Designing an antibody Fv against a nuclear transport factor 2 family protein

Our target is a nuclear transport factor 2 family protein from a Deltaproteobacteria bacterium: MSDTSGALAADREFFKALTDGNGDALNRLLADDFILIDVMRGMEVAKTALVELVGSGQLKFESITPADVHERRYGPTAIVSGRTTMRMRFEQTSVTVQSRYVHIYIEDHGSWRMVSAQGTQIAEG

We start from this Fv, with each chain numbered sequentially: VH: EVQLVQSGGDLVQPGGSLRLSCAVSGFSLNTFQMTWVRQAPGRGLEWVSLIGVDGRTYYADSVKGRFTISRDNSKNTLYLQMNSLRVEDTAVYYCARDAYFFFIHAGMDYWGQGTLVTVSS VL: DIQMTQSPSALSASVGDRVTITCQASQDVGALLNWYQQKPGKAPKLLIYDSSNRATGVPSRFSGGGSGTDFTFTISSLQPEDIATYYCHQGLNSPSTFGQGTKVELK

Here is the predicted structure of the unmutated complex.
């Protein structure tokens, strides 16, 4: 088993929520002011947009394979870093993306919520 | 299956007002950036306005202060409220879905059929 | 505002000819440059997004390339159904802007 912390467990549940298309789980895992910076274009994606796209099935994560995952803790803040290979589909368009990522979590009453995510596309994994 | 059906075009006098509608189906309006583009007779395409997924709105300088883009997610309908109309606003107006996605950006991939707005004395 | 300049403004070509249209941006737009086809009386149709990617269902005779300020759009073998006006479009900054269009006609 990997080292456990609230943030590392939350990070695993985040990837599972994406691959399961589970908008309700995603809604619980993300802070209300969550912003993701898009790995392919650098555009900001708000919580409501991500939850709707995933929960409606418009954006499908066919697989997400994280690797080299580690955490740095700063009081109630945790920074999770790693690599992913993701297979994604929208309508008839499919893409595979390799990236390095950072996810930032804050602790709130024993729960860890993601407040920020950013990925950087890499050419090979 | 994705459709954008426009309505609300008319002949109006300068200084008048008009509201254009763009009813969408096959996707949820609040998950895409939505855009209005216009084309004056015999002219090229001109971007008019957009509303982002986060609800922020942007306007071309030529319409700023006079036009308002909005959406009603419960009706899955995009609107363009046009006030203080001028003769130079005469154009076919198109709504378009901008394929601005989380990981994939595909430009304006679906367009409405266009609606003519004529502003003349 | 980013100015988009297309060249030529019009051209005539025969079926089977290679057609090339250029688009120059007044500022670096990276690869955020799209190409649209518009047939008379119809809404525009997205052909190429992000400089070189064909939209779904677009025939392989259509291609695009370039980055920064200089972009090209090519029809490798012109077909009668390709008679249209073609527009480049930058999506980097608001206001997003279109080129003035290139009208393609049959000889």
């Amino acid at each position: 088993m990997s080292d456990t912390s609230g943030a590392l467990a939350a990070d695993r549940e985040f990837f599972k929520a994406l691959t399961d298309g589970n908008g309700d789980a995603l809604n619980r895992l993300l802070a209300d002011d969550f912003i993701l910076i898009d790995v392919m274009r650098g555009m900001e994606v708000a919580k409501t947009a991500l939850v709707e796209l995933v929960g409606s099935g418009q954006l499908k994560f066919e697989s997400i394979t994280p690797a080299d995952v580690h955490e740095r803790r700063y009081g109630p803040t945790a920074i999770v870093s790693g690599r992913t290979t993701m297979r994604m589909r929208f309508e008839q368009t499919s893409v595979t993306v390799q990236s390095r990522y950072v996810h930032i979590y804050i602790e709130d009453h024993g729960s860890w919520r993601m407040v920020s995510a950013q990925g950087t596309q890499i050419a090979e994994g | 299956e994705v459709q954008l059906v426009q309505s609300g075009g008319d002949l109006v006098q300068p200084g008048g007002s008009l509201r254009l509608s763009c009813a969408v189906s096959g996707f949820s309006l609040n998950t895409f950036q939505m855009t209005w583009v216009r084309q004056a007779p015999g002219r090229g395409l001109e971007w008019v306005s957009l509303i982002g997924v986060d609800g922020r709105t942007y306007y071309a300088d030529s319409v700023k202060g006079r036009f308002t883009i909005s959406r009603d997610n419960s009706k899955n309908t995009l609107y363009l409220q046009m006030n203080s109309l001028r003769v130079e606003d005469t154009a076919v107006y198109y709504c378009a879905r901008d394929a601005y996605f989380f990981f994939i950006h595909a430009g304006m991939d679906y367009w409405g059929q266009g609606t003519l707005v004529t502003v003349s004395s | 505002d980013i100015q988009m300049t297309q060249s030529p403004s019009a051209l005539s070509a025969s079926v089977g000819d290679r057609v090339t249209i250029t688009c120059q941006a007044s500022q670096d737009v990276g690869a955020l440059l799209n190409w649209y086809q518009q047939k008379p009386g119809k809404a525009p149709k997205l052909l190429i997004y992000d400089s070189s990617n064909r939209a779904t269902g677009v025939p392989s005779r259509f291609s695009g390339g370039g980055s920064g300020t200089d972009f090209t759009f090519t029809i490798s073998s012109l077909q009668p159904e390709d008679i249209a006006t073609y527009y480049c479009h930058q999506g980097l900054n608001s206001p997003s802007t279109f080129g003035q269009g290139t009208k393609v006609e049959l000889k």

All the structures and binding effects that follow are computed predictions, and none has been measured.

We begin with light-chain S94L, in CDR-L3. Predicted affinity after this substitution stands above that of the starting design. The original Fv cannot be placed reliably on the target, and the new leucine makes no consistent contact, so the contacts do not explain the gain. This variant becomes the parent sequence, our best design so far and the one we build on.

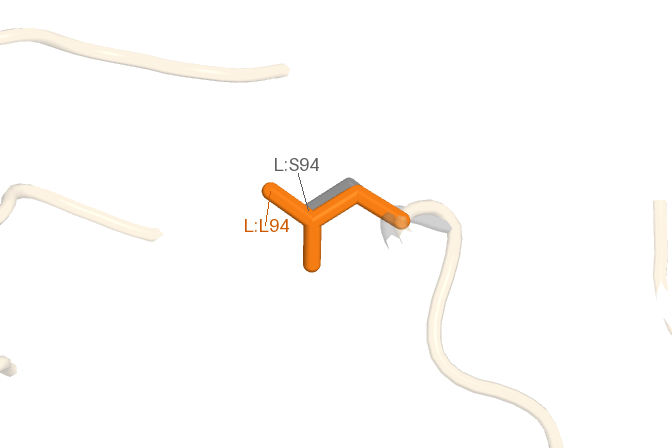
Light-chain S94L, with the old binder laid onto the new pose, the old side chain gray and the new one orange; target residues, blue in other close-ups, are too distant to draw. Only one of the repeated predictions is pictured each time, with dashes for its possible hydrogen bonds; the description keeps to bonds found in a majority of the models.

In round two, light-chain G91I leaves predicted binding about where it was. The glycine hydrogen bonds to target R41 through its backbone, and isoleucine does the same. Heavy-chain Y100 picks up a contact with target M43, to no evident benefit, and we keep the glycine.

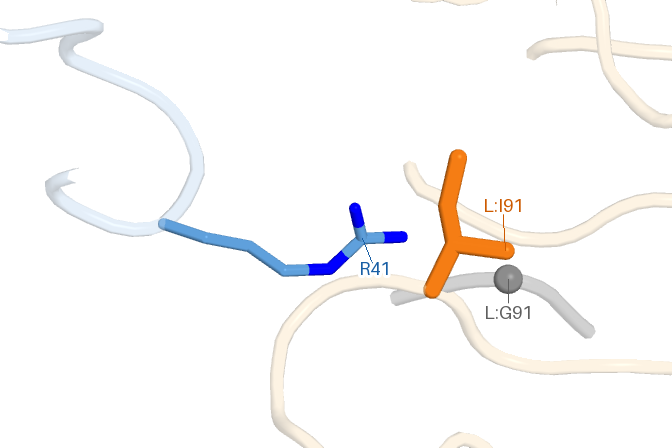
Light-chain G91I beside target R41.

Round three tries light-chain G91S. Basically, this pushes modelled binding nowhere. The backbone bond to target R41 survives again, although heavy-chain Q33 loses its hydrogen bond to that arginine. Position 91 presumably tolerates all three residues because its contact needs no side chain. The parent sequence stays.

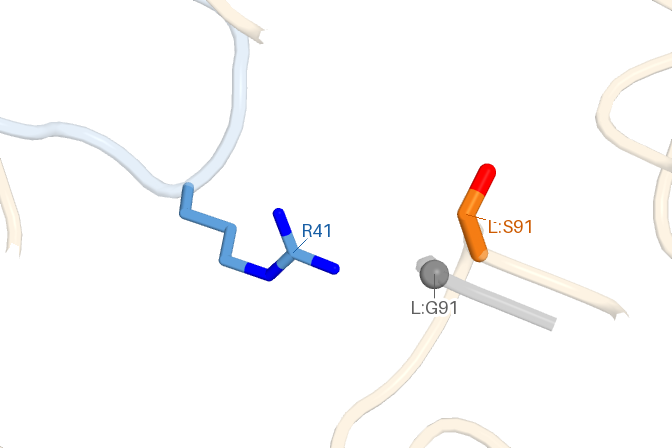
Light-chain G91S beside target R41.

Round four brings heavy-chain L50S, in CDR-H2, and our model estimates that it greatly diminishes binding. The leucine only grazes target R41 and M43, yet with serine the Fv has no dependable placement. Such light contacts hardly explain the loss; perhaps the leucine's bulk supports the neighbouring binding loops. We keep it.

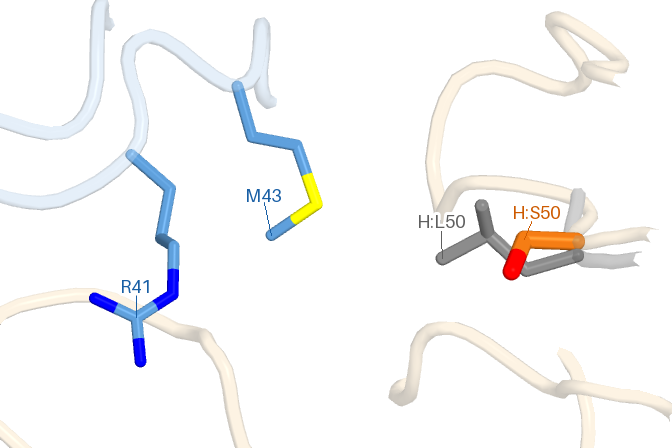
Heavy-chain L50S with target R41 and M43.

Round five pairs heavy-chain F101I with light-chain T56R, which together are expected to make little difference to binding. Isoleucine rests against target L53 and F90, as the phenylalanine did. The arginine trades threonine's contact with target Q92 for a salt bridge to E91. Elsewhere, hydrogen bonds form from heavy-chain N30 to target E52 and from heavy-chain Y100 to the target R41 backbone, while heavy-chain F103 leaves target V39. Gains and losses may cancel, and neither substitution is kept.

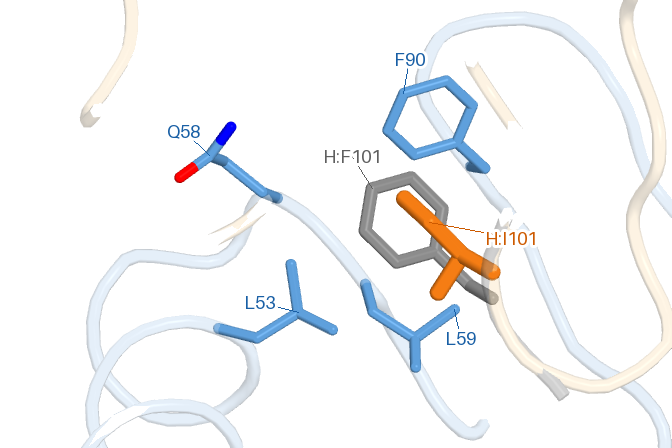
Heavy-chain F101I among target L53, Q58, L59 and F90.

Round six combines heavy-chain D98T and F102N, both in CDR-H3. Predicted affinity falls far below that of the parent sequence. Beforehand, D98 forms a salt bridge with target R41, and F102 lies against target L36, L50 and L59. Afterwards, no reliable complex emerges. Removing a paired charge could be costly, as could putting a polar amide among leucines, but we cannot separate the two. Both are dropped.

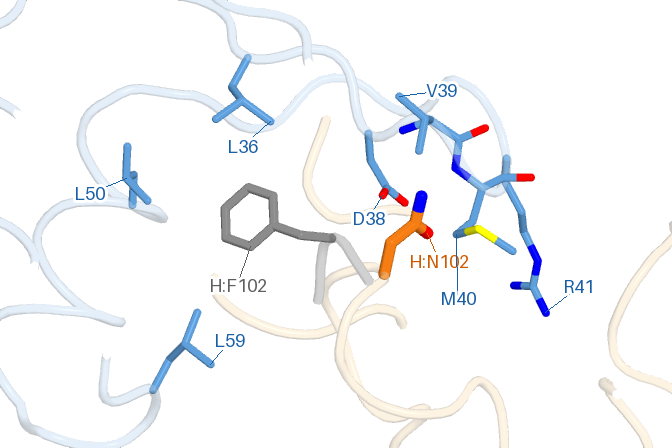
Heavy-chain F102N, laid onto the earlier design's pose, with target residues including L36, D38, L50 and L59.

In round seven, heavy-chain N30F and Y100N, placed together in the parent sequence, shift computed binding favorably. In CDR-H1, N30 only brushes target A49 and E52, whereas phenylalanine settles against T48, A49 and E52 on a target helix. At position 100, asparagine keeps the tyrosine's contact with target M40 but no longer packs against R41, and heavy-chain Q33 loses its hydrogen bond to that arginine. Better coverage of the helix is a plausible reason for the gain, but the credit belongs to the pair, and we carry both forward.

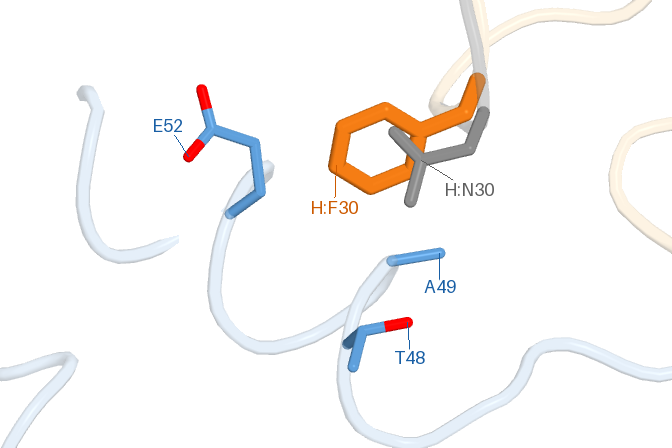
Heavy-chain N30F with target T48, A49 and E52.

Round eight is heavy-chain L50A, which pushes predicted binding sharply downward. The leucine's glancing contacts with target R41 and M43 disappear, and the Fv shifts. Heavy-chain S28, N100 and F102 gain contacts with target Q58, R41 and D38, respectively, while heavy-chain Q33, D54 and A99 lose theirs with target M43, E44 and F90. Serine and alanine both fare badly here, suggesting that the trouble is lost bulk more than polarity. Leucine stays.

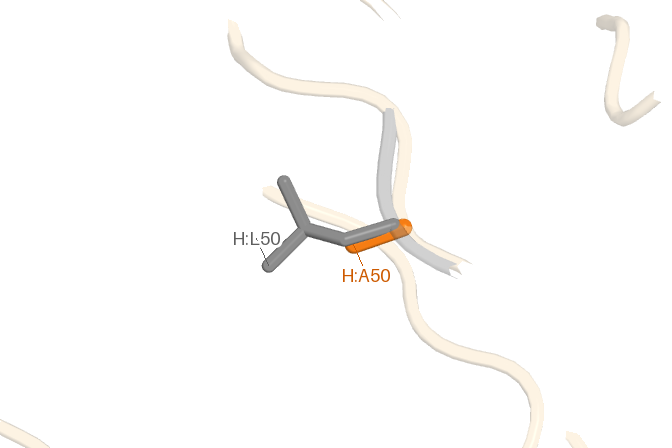
Heavy-chain L50A, with the old binder laid onto the new pose and no target residue near enough to draw.

Round nine makes three heavy-chain substitutions, R56K, I104D and H105R. Our model estimates that they weaken binding severely. In the parent sequence, R56 skims target G42 and E44, I104 leans on target F90, and H105 meets target M40. The variant has no convincing placement. Lysine preserves a charge, while the other two substitutions bring charges up to nonpolar side chains, making them the likelier culprits, though neither is tested alone. We keep none.

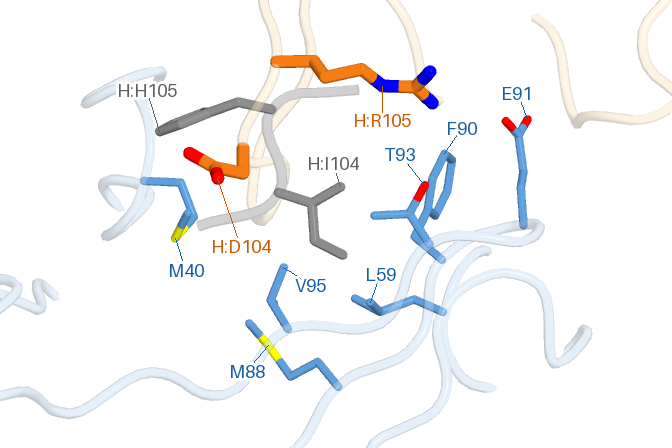
Heavy-chain I104D and H105R with target residues including M40, M88, F90 and E91.

Round ten, heavy-chain F32M in CDR-H1, is expected to improve binding greatly. Both side chains touch target F90, so the contact changes lie elsewhere. Heavy-chain D54 now reaches target M43, and heavy-chain F102 reaches target D38 and V45, while heavy-chain F103 leaves target G119. The slimmer, more flexible methionine may let the surrounding loops seat better. It joins the parent sequence.

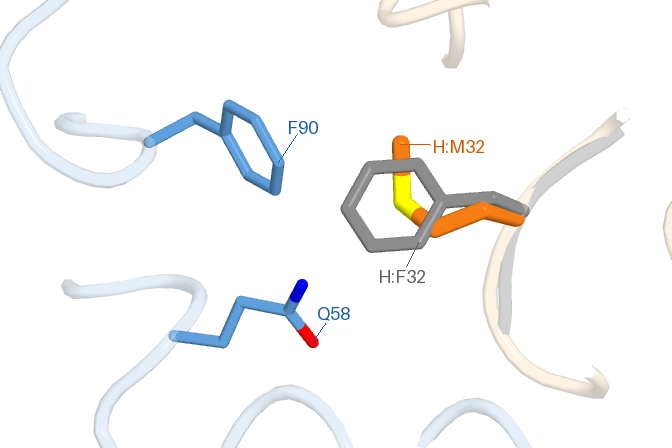
Heavy-chain F32M with target Q58 and F90.

In round eleven, predicted affinity after heavy-chain F103E stands far below that of the parent sequence. The phenylalanine spreads over target strand residues M86, M88, V97, S99, T120 and Q121. Glutamate touches target M40, V97 and Q121, hydrogen bonding to the last, but gives up the rest. Its neighbours rearrange too: heavy-chain F102 loses target D38 and V45, and heavy-chain D54 comes near the like-charged target E44. A hydrogen bond probably cannot repay the cost of putting a charge on this largely greasy surface. We discard the substitution.

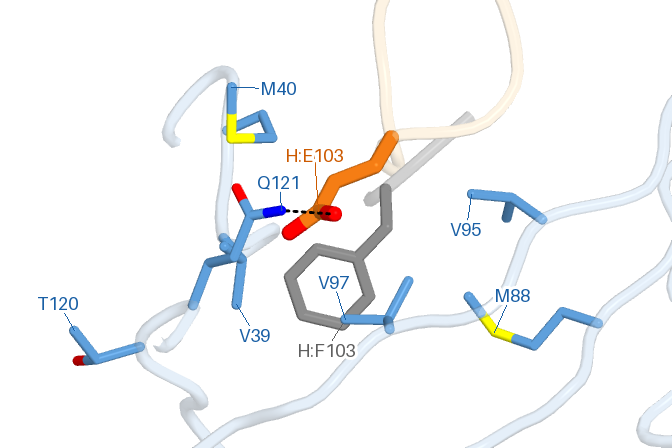
Heavy-chain F103E with target residues including M40, M88, V97 and Q121.

Round twelve places heavy-chain N100D in the parent sequence, and modelled binding shifts favorably. The asparagine is only just in touch with target R41, while aspartate sits against target M40. A negative charge near that arginine may help, although no salt bridge shows up at this stage. We carry the aspartate forward.

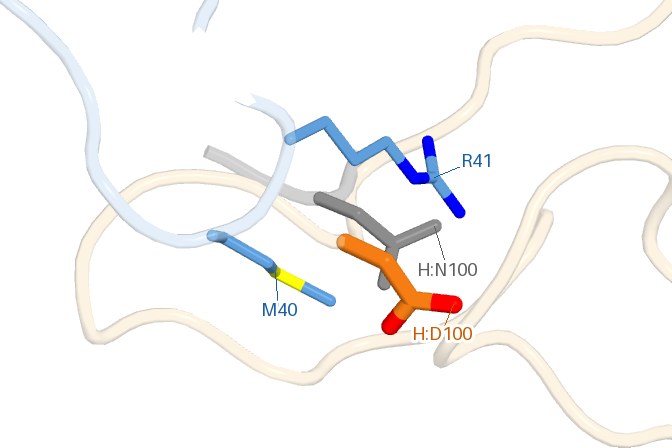
Heavy-chain N100D with target M40 and R41.

Round thirteen combines heavy-chain F103Y, I104F and A106I, and together they push predicted binding upward. Tyrosine holds on to target M86, M88, V97 and Q121, adding V39 and releasing S99 and T120. At position 104, where isoleucine meets only target F90, phenylalanine also reaches L59, M88, R89, T93 and V95. Position 106 stays against target T93, and heavy-chain F102 regains target L59, lost in the previous round. Fuller coverage of this hydrophobic surface may explain the gain, though no single substitution can claim it. All three are kept.

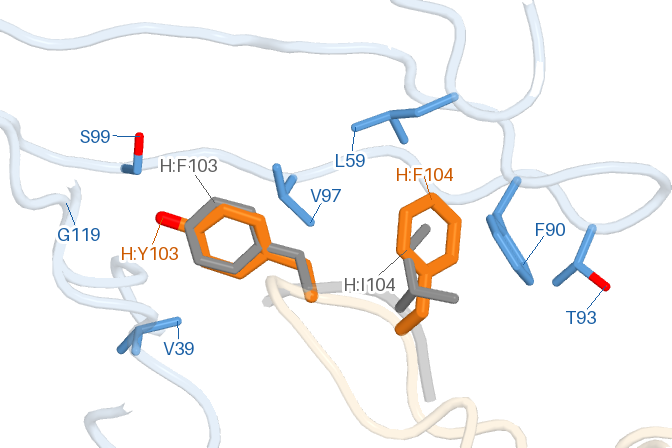
Heavy-chain F103Y and I104F with target residues including V39, L59, F90, T93 and V97.

Round fourteen joins heavy-chain D100H and Y103L with light-chain L32D, a set expected to impair binding badly. By now D100 has a salt bridge to target R41, which histidine forfeits. Leucine at 103 retains only target V97 and Q121, and the light-chain aspartate loses the contact that L32 makes with target M40. Heavy-chain V53 and F102 also come away from target V45, and heavy-chain Q33 loses its restored hydrogen bond to target R41. Lost charge pairing and lost packing could both contribute, and we keep the parent sequence.

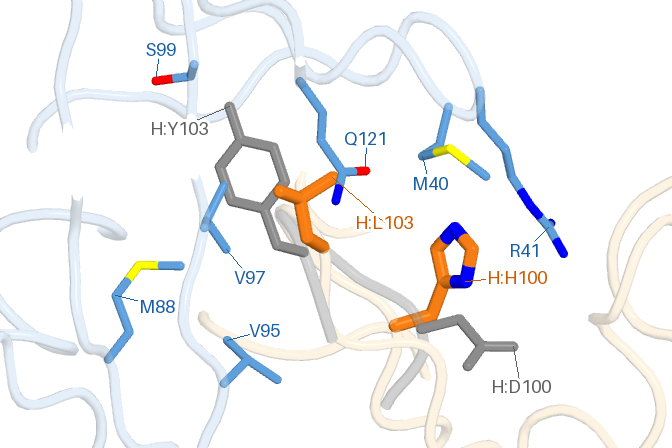
Heavy-chain Y103L and D100H with target residues including M40, R41, M88, V97 and Q121.

In round fifteen, predicted affinity after heavy-chain F102L stands about level with that of the parent sequence. The phenylalanine lies against target L36, D38, V45, L59 and M88, while leucine retains only the backbone hydrogen bond to D38. The contacts do not explain why this costs so little; perhaps that bond and a nonpolar side chain suffice here. The substitution is not adopted.

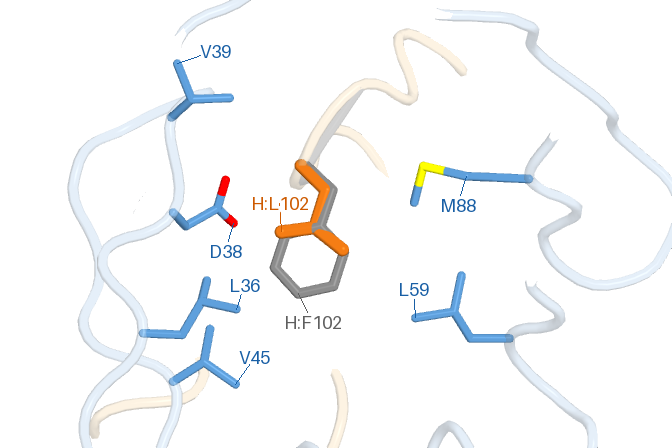
Heavy-chain F102L with target L36, D38, V39, V45, L59 and M88.

The best design overall is therefore the one from round thirteen, with a confidently modelled interface and far better predicted binding than the start. It carries light-chain S94L and heavy-chain N30F, F32M, Y100D, F103Y, I104F and A106I: VH: EVQLVQSGGDLVQPGGSLRLSCAVSGFSLFTMQMTWVRQAPGRGLEWVSLIGVDGRTYYADSVKGRFTISRDNSKNTLYLQMNSLRVEDTAVYYCARDADFFYFHIGMDYWGQGTLVTVSS VL: DIQMTQSPSALSASVGDRVTITCQASQDVGALLNWYQQKPGKAPKLLIYDSSNRATGVPSRFSGGGSGTDFTFTISSLQPEDIATYYCHQGLNLPSTFGQGTKVELK

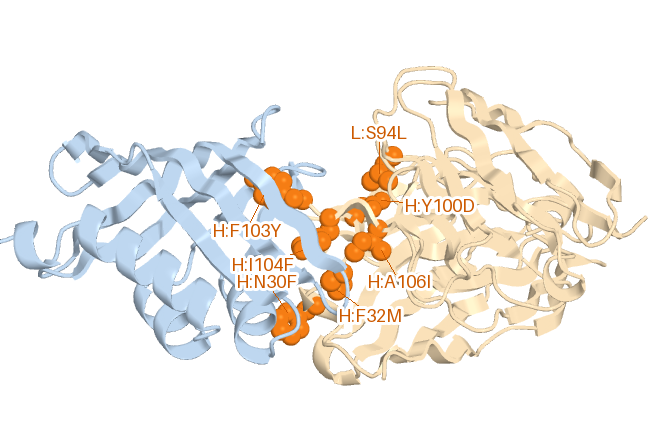
The whole final complex, with the target pale blue, the binder pale orange and the side chains that differ from the start as orange spheres.

So what does this target want from a binder? The predictions favor a heavy-chain CDR-H3 with large hydrophobic side chains at positions 101 to 104, covering the target surface around L59, M86, M88, F90 and V97. Aromatic rings at 103 and 104 feature in the best design, while 101 and 102 appear to tolerate aliphatic replacements. In heavy-chain CDR-H1, the predictions favor methionine at 32 beside target F90 and, less certainly, phenylalanine at 30 against the helix.

They also favor polar partners around target R41: aspartates at heavy-chain 98 and 100, and the backbone of light-chain 91, whose side chain seems to matter little. Leucine is preferred at light-chain 94, which ends up against that arginine, and at heavy-chain 50. What they disfavor is shrinking heavy-chain 50 or putting a negative charge at heavy-chain 103. The combined substitutions suggest similar caution about removing the acids beside target R41, or bringing charged or polar side chains into the nonpolar contacts of heavy-chain 102 and 104 and light-chain 32.